Engineer: The target is an HTH luxR-type domain-containing protein from Nocardioidaceae, with this sequence: MRITIIDHHLLFADSLALTLEQEGYLATAIRFDPSDVSMAAVLAAALRSAGRLVLLEQDLGRVGDGIRLVAPLTASGASVVLLTESLDRALWGEALRQGAKHVLHKTCSVSEVAHTARRIHQGLPLMPQAQREALMAEALDRRDEEYLLRSRLARLTTCESEVLEALMKGAQVREIARSRVVVEATVRSQIKSILAKLEMRSQVSVVCAAYRVGWQPRD

The starting design is a 67-residue minibinder: MSRREQDERKLKFIVSVVKKSGGSLSEREAYRLVRSEDFDDIVAFLMDNPDDPDAIAAFLRRAADDD

Structure prediction before any mutation:
Amino acid sequence: MRITIIDHHLLFADSLALTLEQEGYLATAIRFDPSDVSMAAVLAAALRSAGRLVLLEQDLGRVGDGIRLVAPLTASGASVVLLTESLDRALWGEALRQGAKHVLHKTCSVSEVAHTARRIHQGLPLMPQAQREALMAEALDRRDEEYLLRSRLARLTTCESEVLEALMKGAQVREIARSRVVVEATVRSQIKSILAKLEMRSQVSVVCAAYRVGWQPRD
Amino acid sequence: MSRREQDERKLKFIVSVVKKSGGSLSEREAYRLVRSEDFDDIVAFLMDNPDDPDAIAAFLRRAADDD
């Protein structure tokens, strides 16, 4: 079985390839400059690879989130194993929903990666079906929550969006009032409107939610 | 790596993207796209426009005609 490794940490990728080669696999790491390549270019390079198994790093640094490669690589006929430093069950579930065969935490040993490759090659199960389904359900719940949040954020007025952006930058109510040439009561009324529209109780919750979905003011 | 294996991988990707967008592509058209010197640009376009079937169809028709 031929193995392709996609990881912007080239020394790690090379070391992993060497260990897998010692176990009798043909393993190669895709070479790319993470400062000068797009996600599309990484996918194009991976599509040129004959690897039936792809070991894919979730965090590709400046290139972006490697989870975007799971679906297209699966559609191309590859078996994908995602490597991640995250313990977020919704992230693990999303990789599985996109078609990944397995997810491994990046602190796992190279021996554990090699074991996973052997089980995929043999067609053996990697995790209980109930666990797989639970992870995928958590991913769908997260997606639904984020969709609702984005739709509520889209209802903010231009003024409310500017206030939220200032809150995200750490501005205090007094600073926002000064900058907008209004009294603090006006700013607090705007914040109350934001809380009501987002169905949230606190400025902290609103700011955290906005960061979580990558919200940008009006665009 | 064999050219046949590369072409098969690329073909599966192209067909999957077109099918997901609700379009269709003849085998001849798909093969021309896979063999294109502009394959990397085709990949970039498809990744950037995953849910626009009219844009996909127009782009792929143009890309298939001159190679």

How does it sit on the target?

Analyst: It uses two helices. On binder helix 1, F13 lies against the target's L43, L47, P72 and S76, while binder R9 hydrogen-bonds to the backbone of target S49, G51 and S76. On binder helix 3, F39, V43 and M47 cover a nonpolar patch made of target M39, A40, L43, A44 and L47, and binder D40 forms a salt bridge with target R48. All structures and outcomes here are a model's predictions, not measurements.

Engineer: What does R9L do in the binder's first helix?

Analyst: The design is less likely to bind, by the model, so R9 stays. Arginine rests against target L47 and S76 as well as making its hydrogen bonds, whereas the leucine design has no reliable placement. Leucine's side chain cannot donate a hydrogen bond, which probably matters beside exposed target backbone.

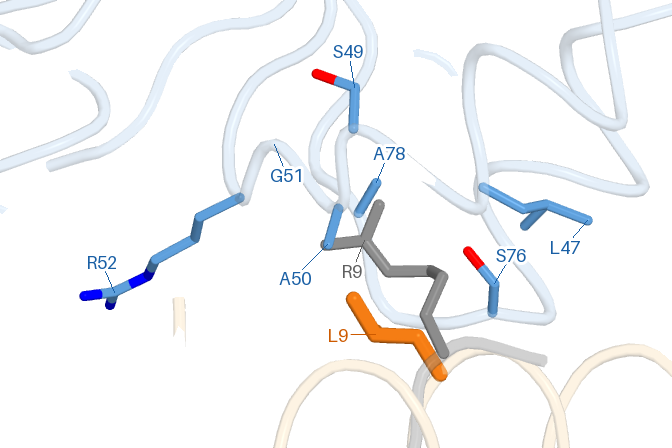
R9L is shown near target L47, S49, G51 and S76, with the old side chain gray, the new one orange and target residues blue. The close-ups each come from a single predicted structure, whose polar contacts are dashed; the text follows the consensus of the predictions, so the two can differ.

Engineer: And E5D/M47S, in helices 1 and 3?

Analyst: The predicted effect is negative, and the pair is dropped. Binder E5 only grazes target R2 and A50, but binder M47 covers target M39, A40 and L43. The model cannot place the mutant with confidence. Trading a long nonpolar side chain for a small polar one seems the likelier cause, though neither mutation is tested alone.

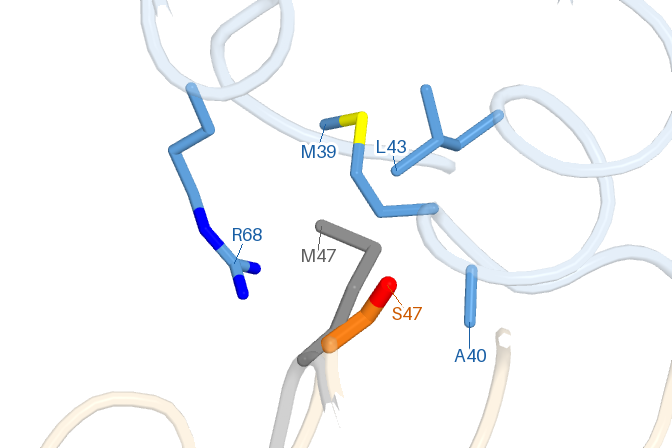
M47S is overlaid on the earlier pose, near target M39, A40, L43 and R68.

Engineer: What about S2F/R9Q?

Analyst: By the model, this design is more likely to bind, and it becomes the parent sequence. Binder Q9 sits against target A50 and keeps the hydrogen bond to the backbone of target G51, giving up arginine's other contacts. Binder position 2 has no consistent contact before or after, and binder M1 leaves target A50. Glutamine's amide may supply what leucine lacks, but the credit belongs to the pair.

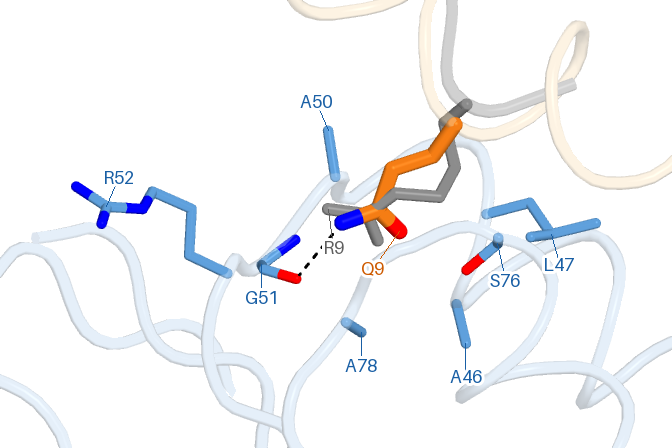
R9Q is shown with target L47, A50, G51 and S76.

Engineer: How does F13Y fare?

Analyst: Its predicted effect is positive, so it is carried forward. Both rings lie against target L43, L47 and P72. Tyrosine preserves the aromatic surface that suits this nonpolar patch, but the unchanged contacts don't explain the gain.

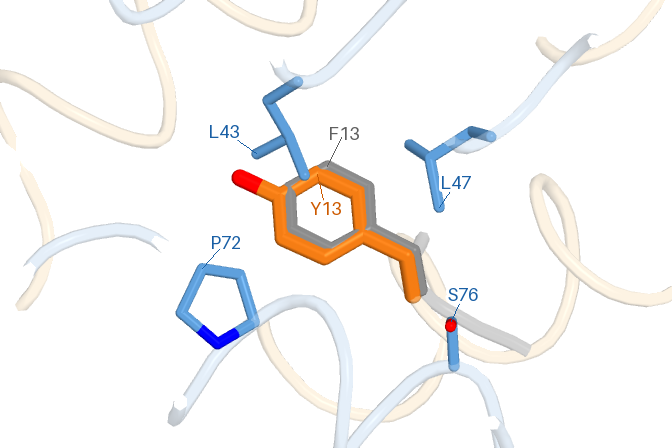
F13Y is shown with target L43, L47, P72 and S76.

Engineer: And V17A, farther along helix 1?

Analyst: The prediction is essentially unchanged, and the parent sequence keeps valine. Neither side chain engages the target consistently.

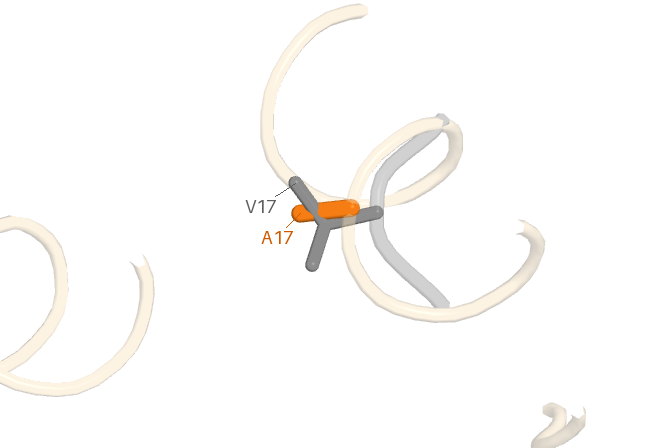
V17A is shown, with no target residue close enough to draw.

Engineer: What happens with Q9F/A44F on the binder?

Analyst: Binding becomes far less likely, by the model, and both are discarded. In the parent sequence, Q9 contacts target A50 and bonds to the backbone of target G51, while binder A44 just brushes target A40. The mutant has no dependable pose. Phenylalanine cannot make glutamine's hydrogen bond, and either ring might crowd the interface, so the blame can't be assigned.

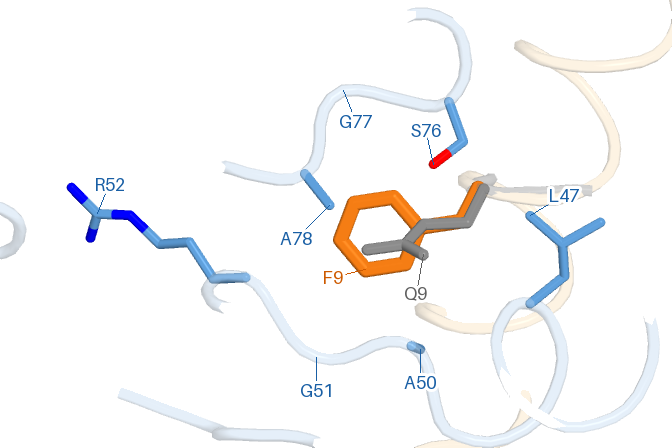
Q9F is overlaid on the earlier pose, near target A50, G51 and S76.

Engineer: What does V18A do?

Analyst: Its predicted effect is neutral, so it isn't kept. Neither residue has a stable target contact. Elsewhere, binder Y13 picks up target S76 and binder V43 loses target A44.

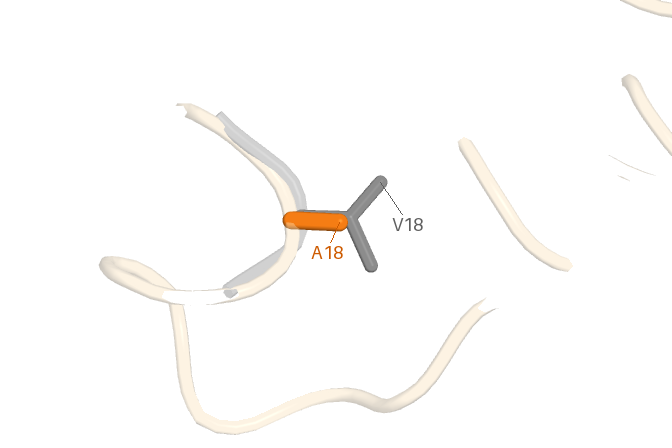
V18A is shown, with no target residue within drawing range.

Engineer: And D40S, in helix 3?

Analyst: The predicted effect is strongly negative, and aspartate stays. Binder D40 pairs with the positive charge of target R48, and with serine the model finds no convincing arrangement. Since this is a single mutation, it suggests that the salt bridge is an anchor a neutral hydroxyl cannot replace.

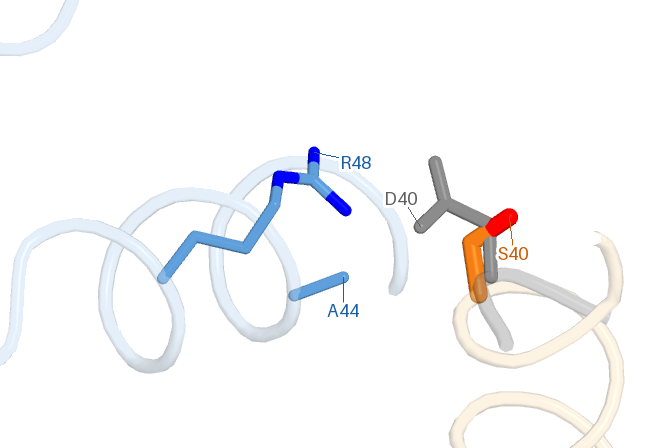
D40S is overlaid on the earlier pose, beside target A44 and R48.

Engineer: What about F39M/A44L in the same binder helix?

Analyst: This design is much less likely to bind, by the model, and is set aside. Binder F39 lies on target A44 and L47, and binder A44 skims target A40. The mutant's placement is uncertain. Flexible methionine may fit less well than the flat ring, leucine may be too bulky, or both.

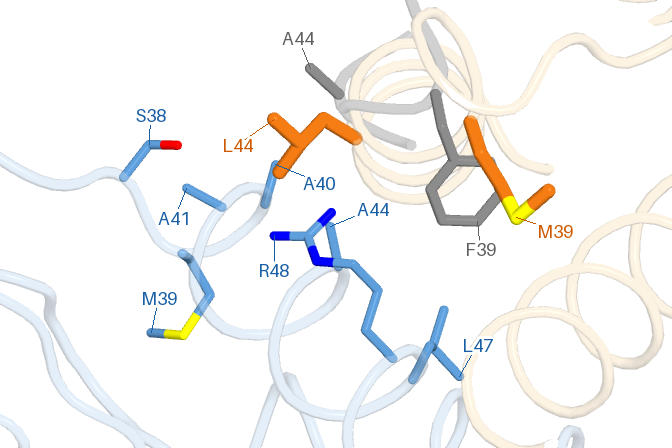
F39M/A44L is overlaid on the earlier pose, near target A40, A44, L47 and R48.

Engineer: How about P50E, in a binder loop?

Analyst: The model makes this one more likely to bind, and E50 joins the parent sequence. Proline has no lasting contact, whereas glutamate forms a salt bridge with target R68. The backbone of binder M47 also gains a hydrogen bond to that arginine, although binder V43 loses target A44. The new charge pair plausibly secures the edge of the nonpolar patch.

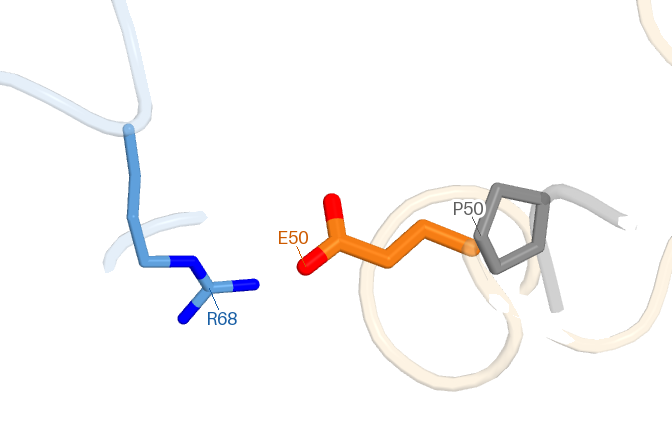
P50E is shown with target R68.

Engineer: And the binder pair F2Y/A44E?

Analyst: Predicted binding stays about level, and neither is adopted. In the current parent sequence, F2 rests on target R2 and S49, contacts that tyrosine doesn't hold. Binder E44 lies against target A40, which alanine hardly reaches. The loss and gain might cancel, or both might be unimportant.

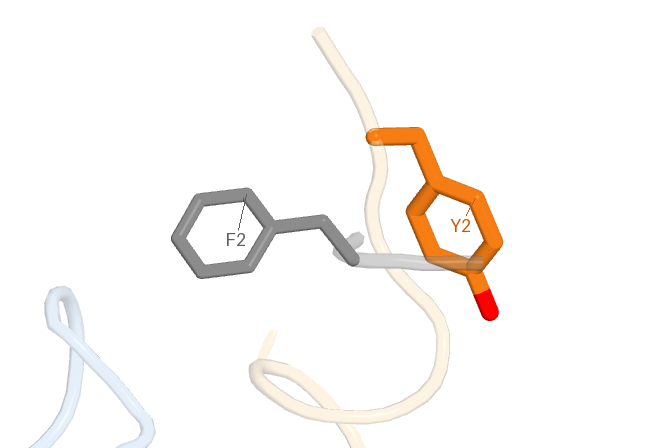
F2Y is shown with the old binder overlaid on the new pose and no target residue close enough to draw.

Engineer: What does V34A do in helix 2?

Analyst: It has a positive predicted effect and is carried forward. Neither residue makes steady contact with the target, and binder K10 stops leaning on target R48. Separating those positive charges could help, but the contacts offer no direct explanation.

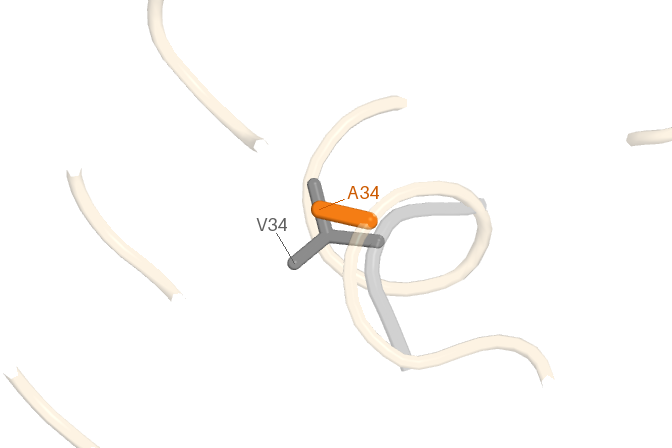
V34A is shown, with no target residue near enough to include.

Engineer: And reversing a charge in helix 1, with E8R?

Analyst: The design is about as likely to bind as before, by the model, so E8 remains. Neither side chain holds on to the target. Nearby, binder E5 trades a salt bridge with target R2 for contact with target A50, which suggests that this bridge is dispensable.

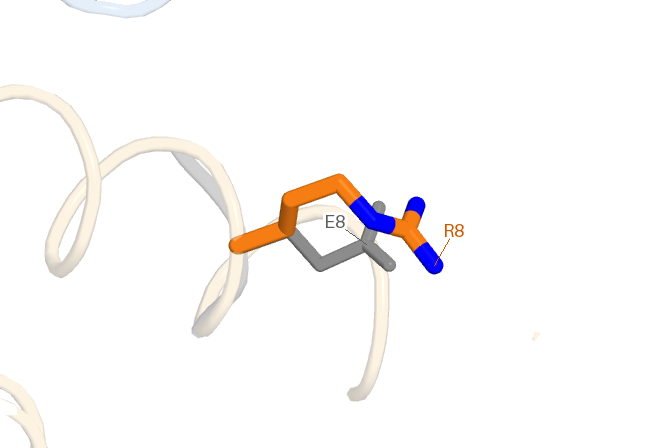
E8R is shown, with no target residue within drawing range.

Engineer: What about F59Y, in helix 4?

Analyst: Binding is more likely, by the model, and Y59 enters the parent sequence. Neither ring has a consistent target contact, so the interface contacts leave this gain unexplained.

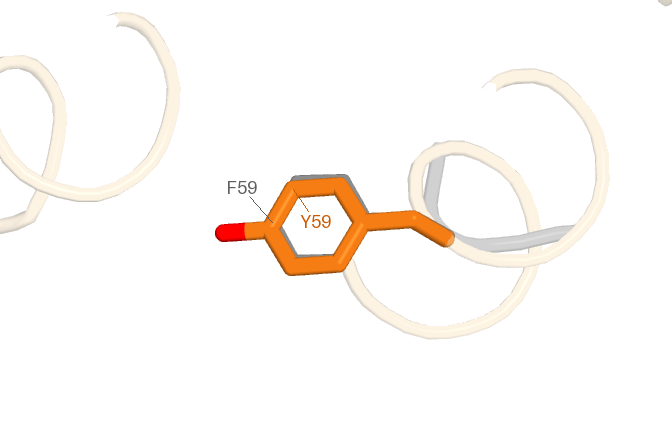
F59Y is shown, with no target residue close enough to draw.

Engineer: How does the loop mutation E37K fare?

Analyst: It makes no appreciable difference to the prediction and is left out. Neither glutamate nor lysine finds a steady partner on the target, which may be why either charge is tolerated.

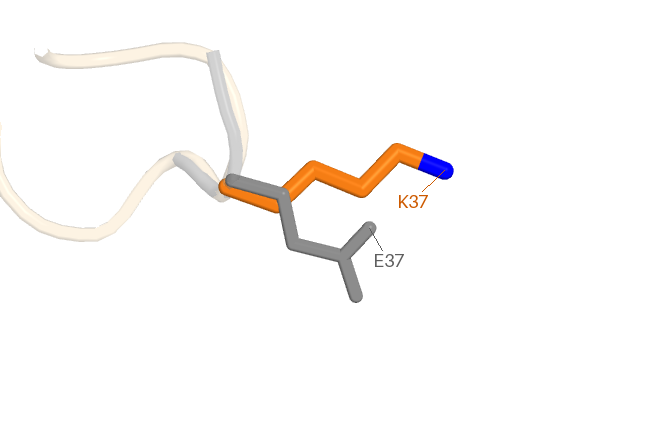
E37K is shown, with no target residue near enough to include.

Engineer: And K12Y, in helix 1?

Analyst: The predicted effect is neutral, and the parent sequence keeps lysine. Both side chains rest against target S76, so the ring apparently adds nothing to what lysine's long chain provides.

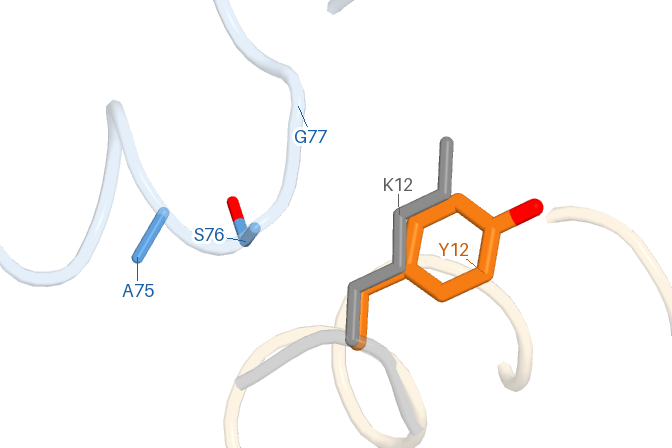
K12Y is shown with target A75, S76 and G77.

Engineer: What happens with E5T/A44Y on the binder?

Analyst: By the model, the design is less likely to bind, so it is dropped. Binder T5 only brushes target A50, where glutamate forms a salt bridge with target R2. Binder Y44 settles against target A40, but binder F39 loses target A44, and the backbone of binder M47 loses its bond to target R68. The large ring may nudge helix 3, though its effect can't be separated from that of E5T.

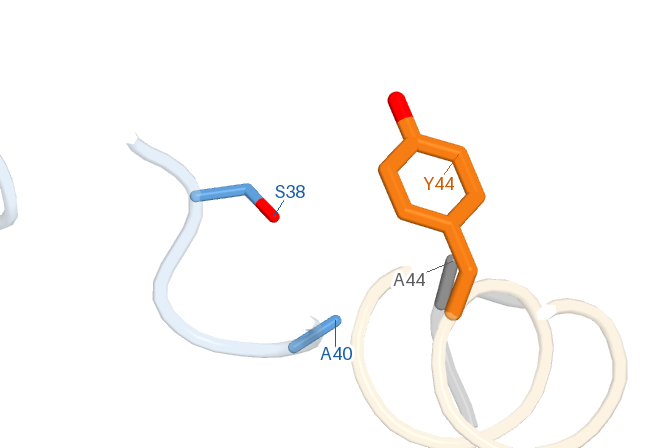
A44Y is shown with target S38 and A40.

Engineer: And D40I?

Analyst: The predicted effect is large and negative, and D40 stays. Isoleucine cannot form aspartate's salt bridge with target R48, and no trustworthy pose emerges. A polar and a nonpolar replacement both fare badly, which points to the negative charge as the important feature.

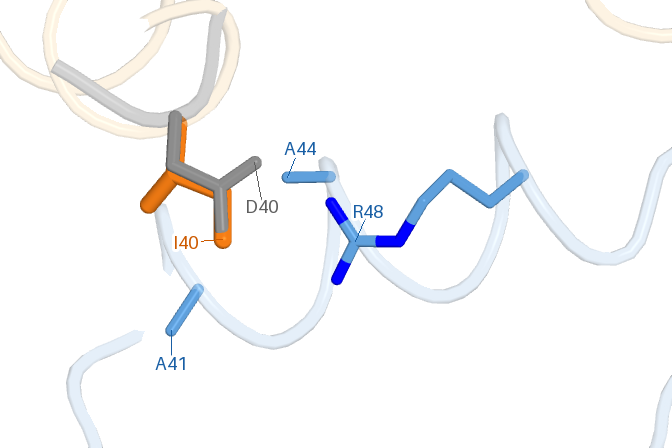
D40I is overlaid on the earlier pose, near target A41, A44 and R48.

Engineer: Which design comes out best overall?

Analyst: The one carrying S2F/R9Q/F13Y/V34A/P50E/F59Y. By the model, it is far more likely to bind than the starting design, and its interface is predicted with confidence. Its sequence is: MFRREQDEQKLKYIVSVVKKSGGSLSEREAYRLARSEDFDDIVAFLMDNEDDPDAIAAYLRRAADDD

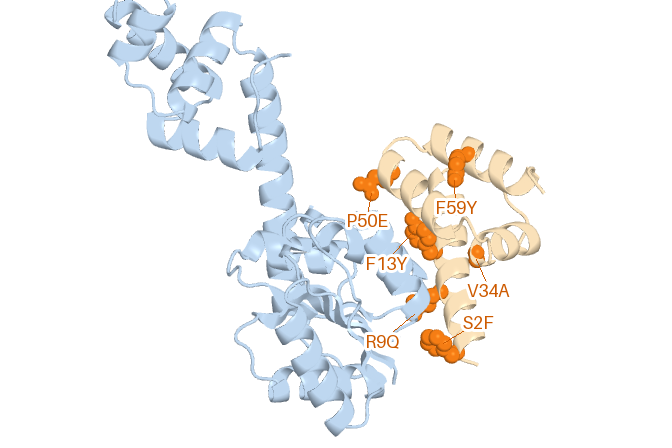
The whole final complex is shown with the target pale blue, the binder pale orange and the side chains that differ from the start as orange spheres.

Engineer: So what does this target want from a binder?

Analyst: The predictions favor a nonpolar center with polar anchors around it. In the center, an aromatic ring at binder position 13, preferably tyrosine, covers target L43, L47 and P72, while binder F39, V43 and M47 cover the target's helical face from M39 to L47. Around it, they favor acidic side chains at binder positions 40 and 50, facing target R48 and R68, and a hydrogen-bond donor such as glutamine at binder position 9, facing the backbone of target G51. Binder A34 and Y59 are also preferred, for reasons the contacts don't settle.

The clearest things to avoid, by these predictions, are removing the charge at binder position 40 and making binder position 9 nonpolar. Designs that replace binder F39 or M47, or put a large hydrophobic or aromatic residue at binder position 44, also fare worse, though that evidence comes only from paired mutations.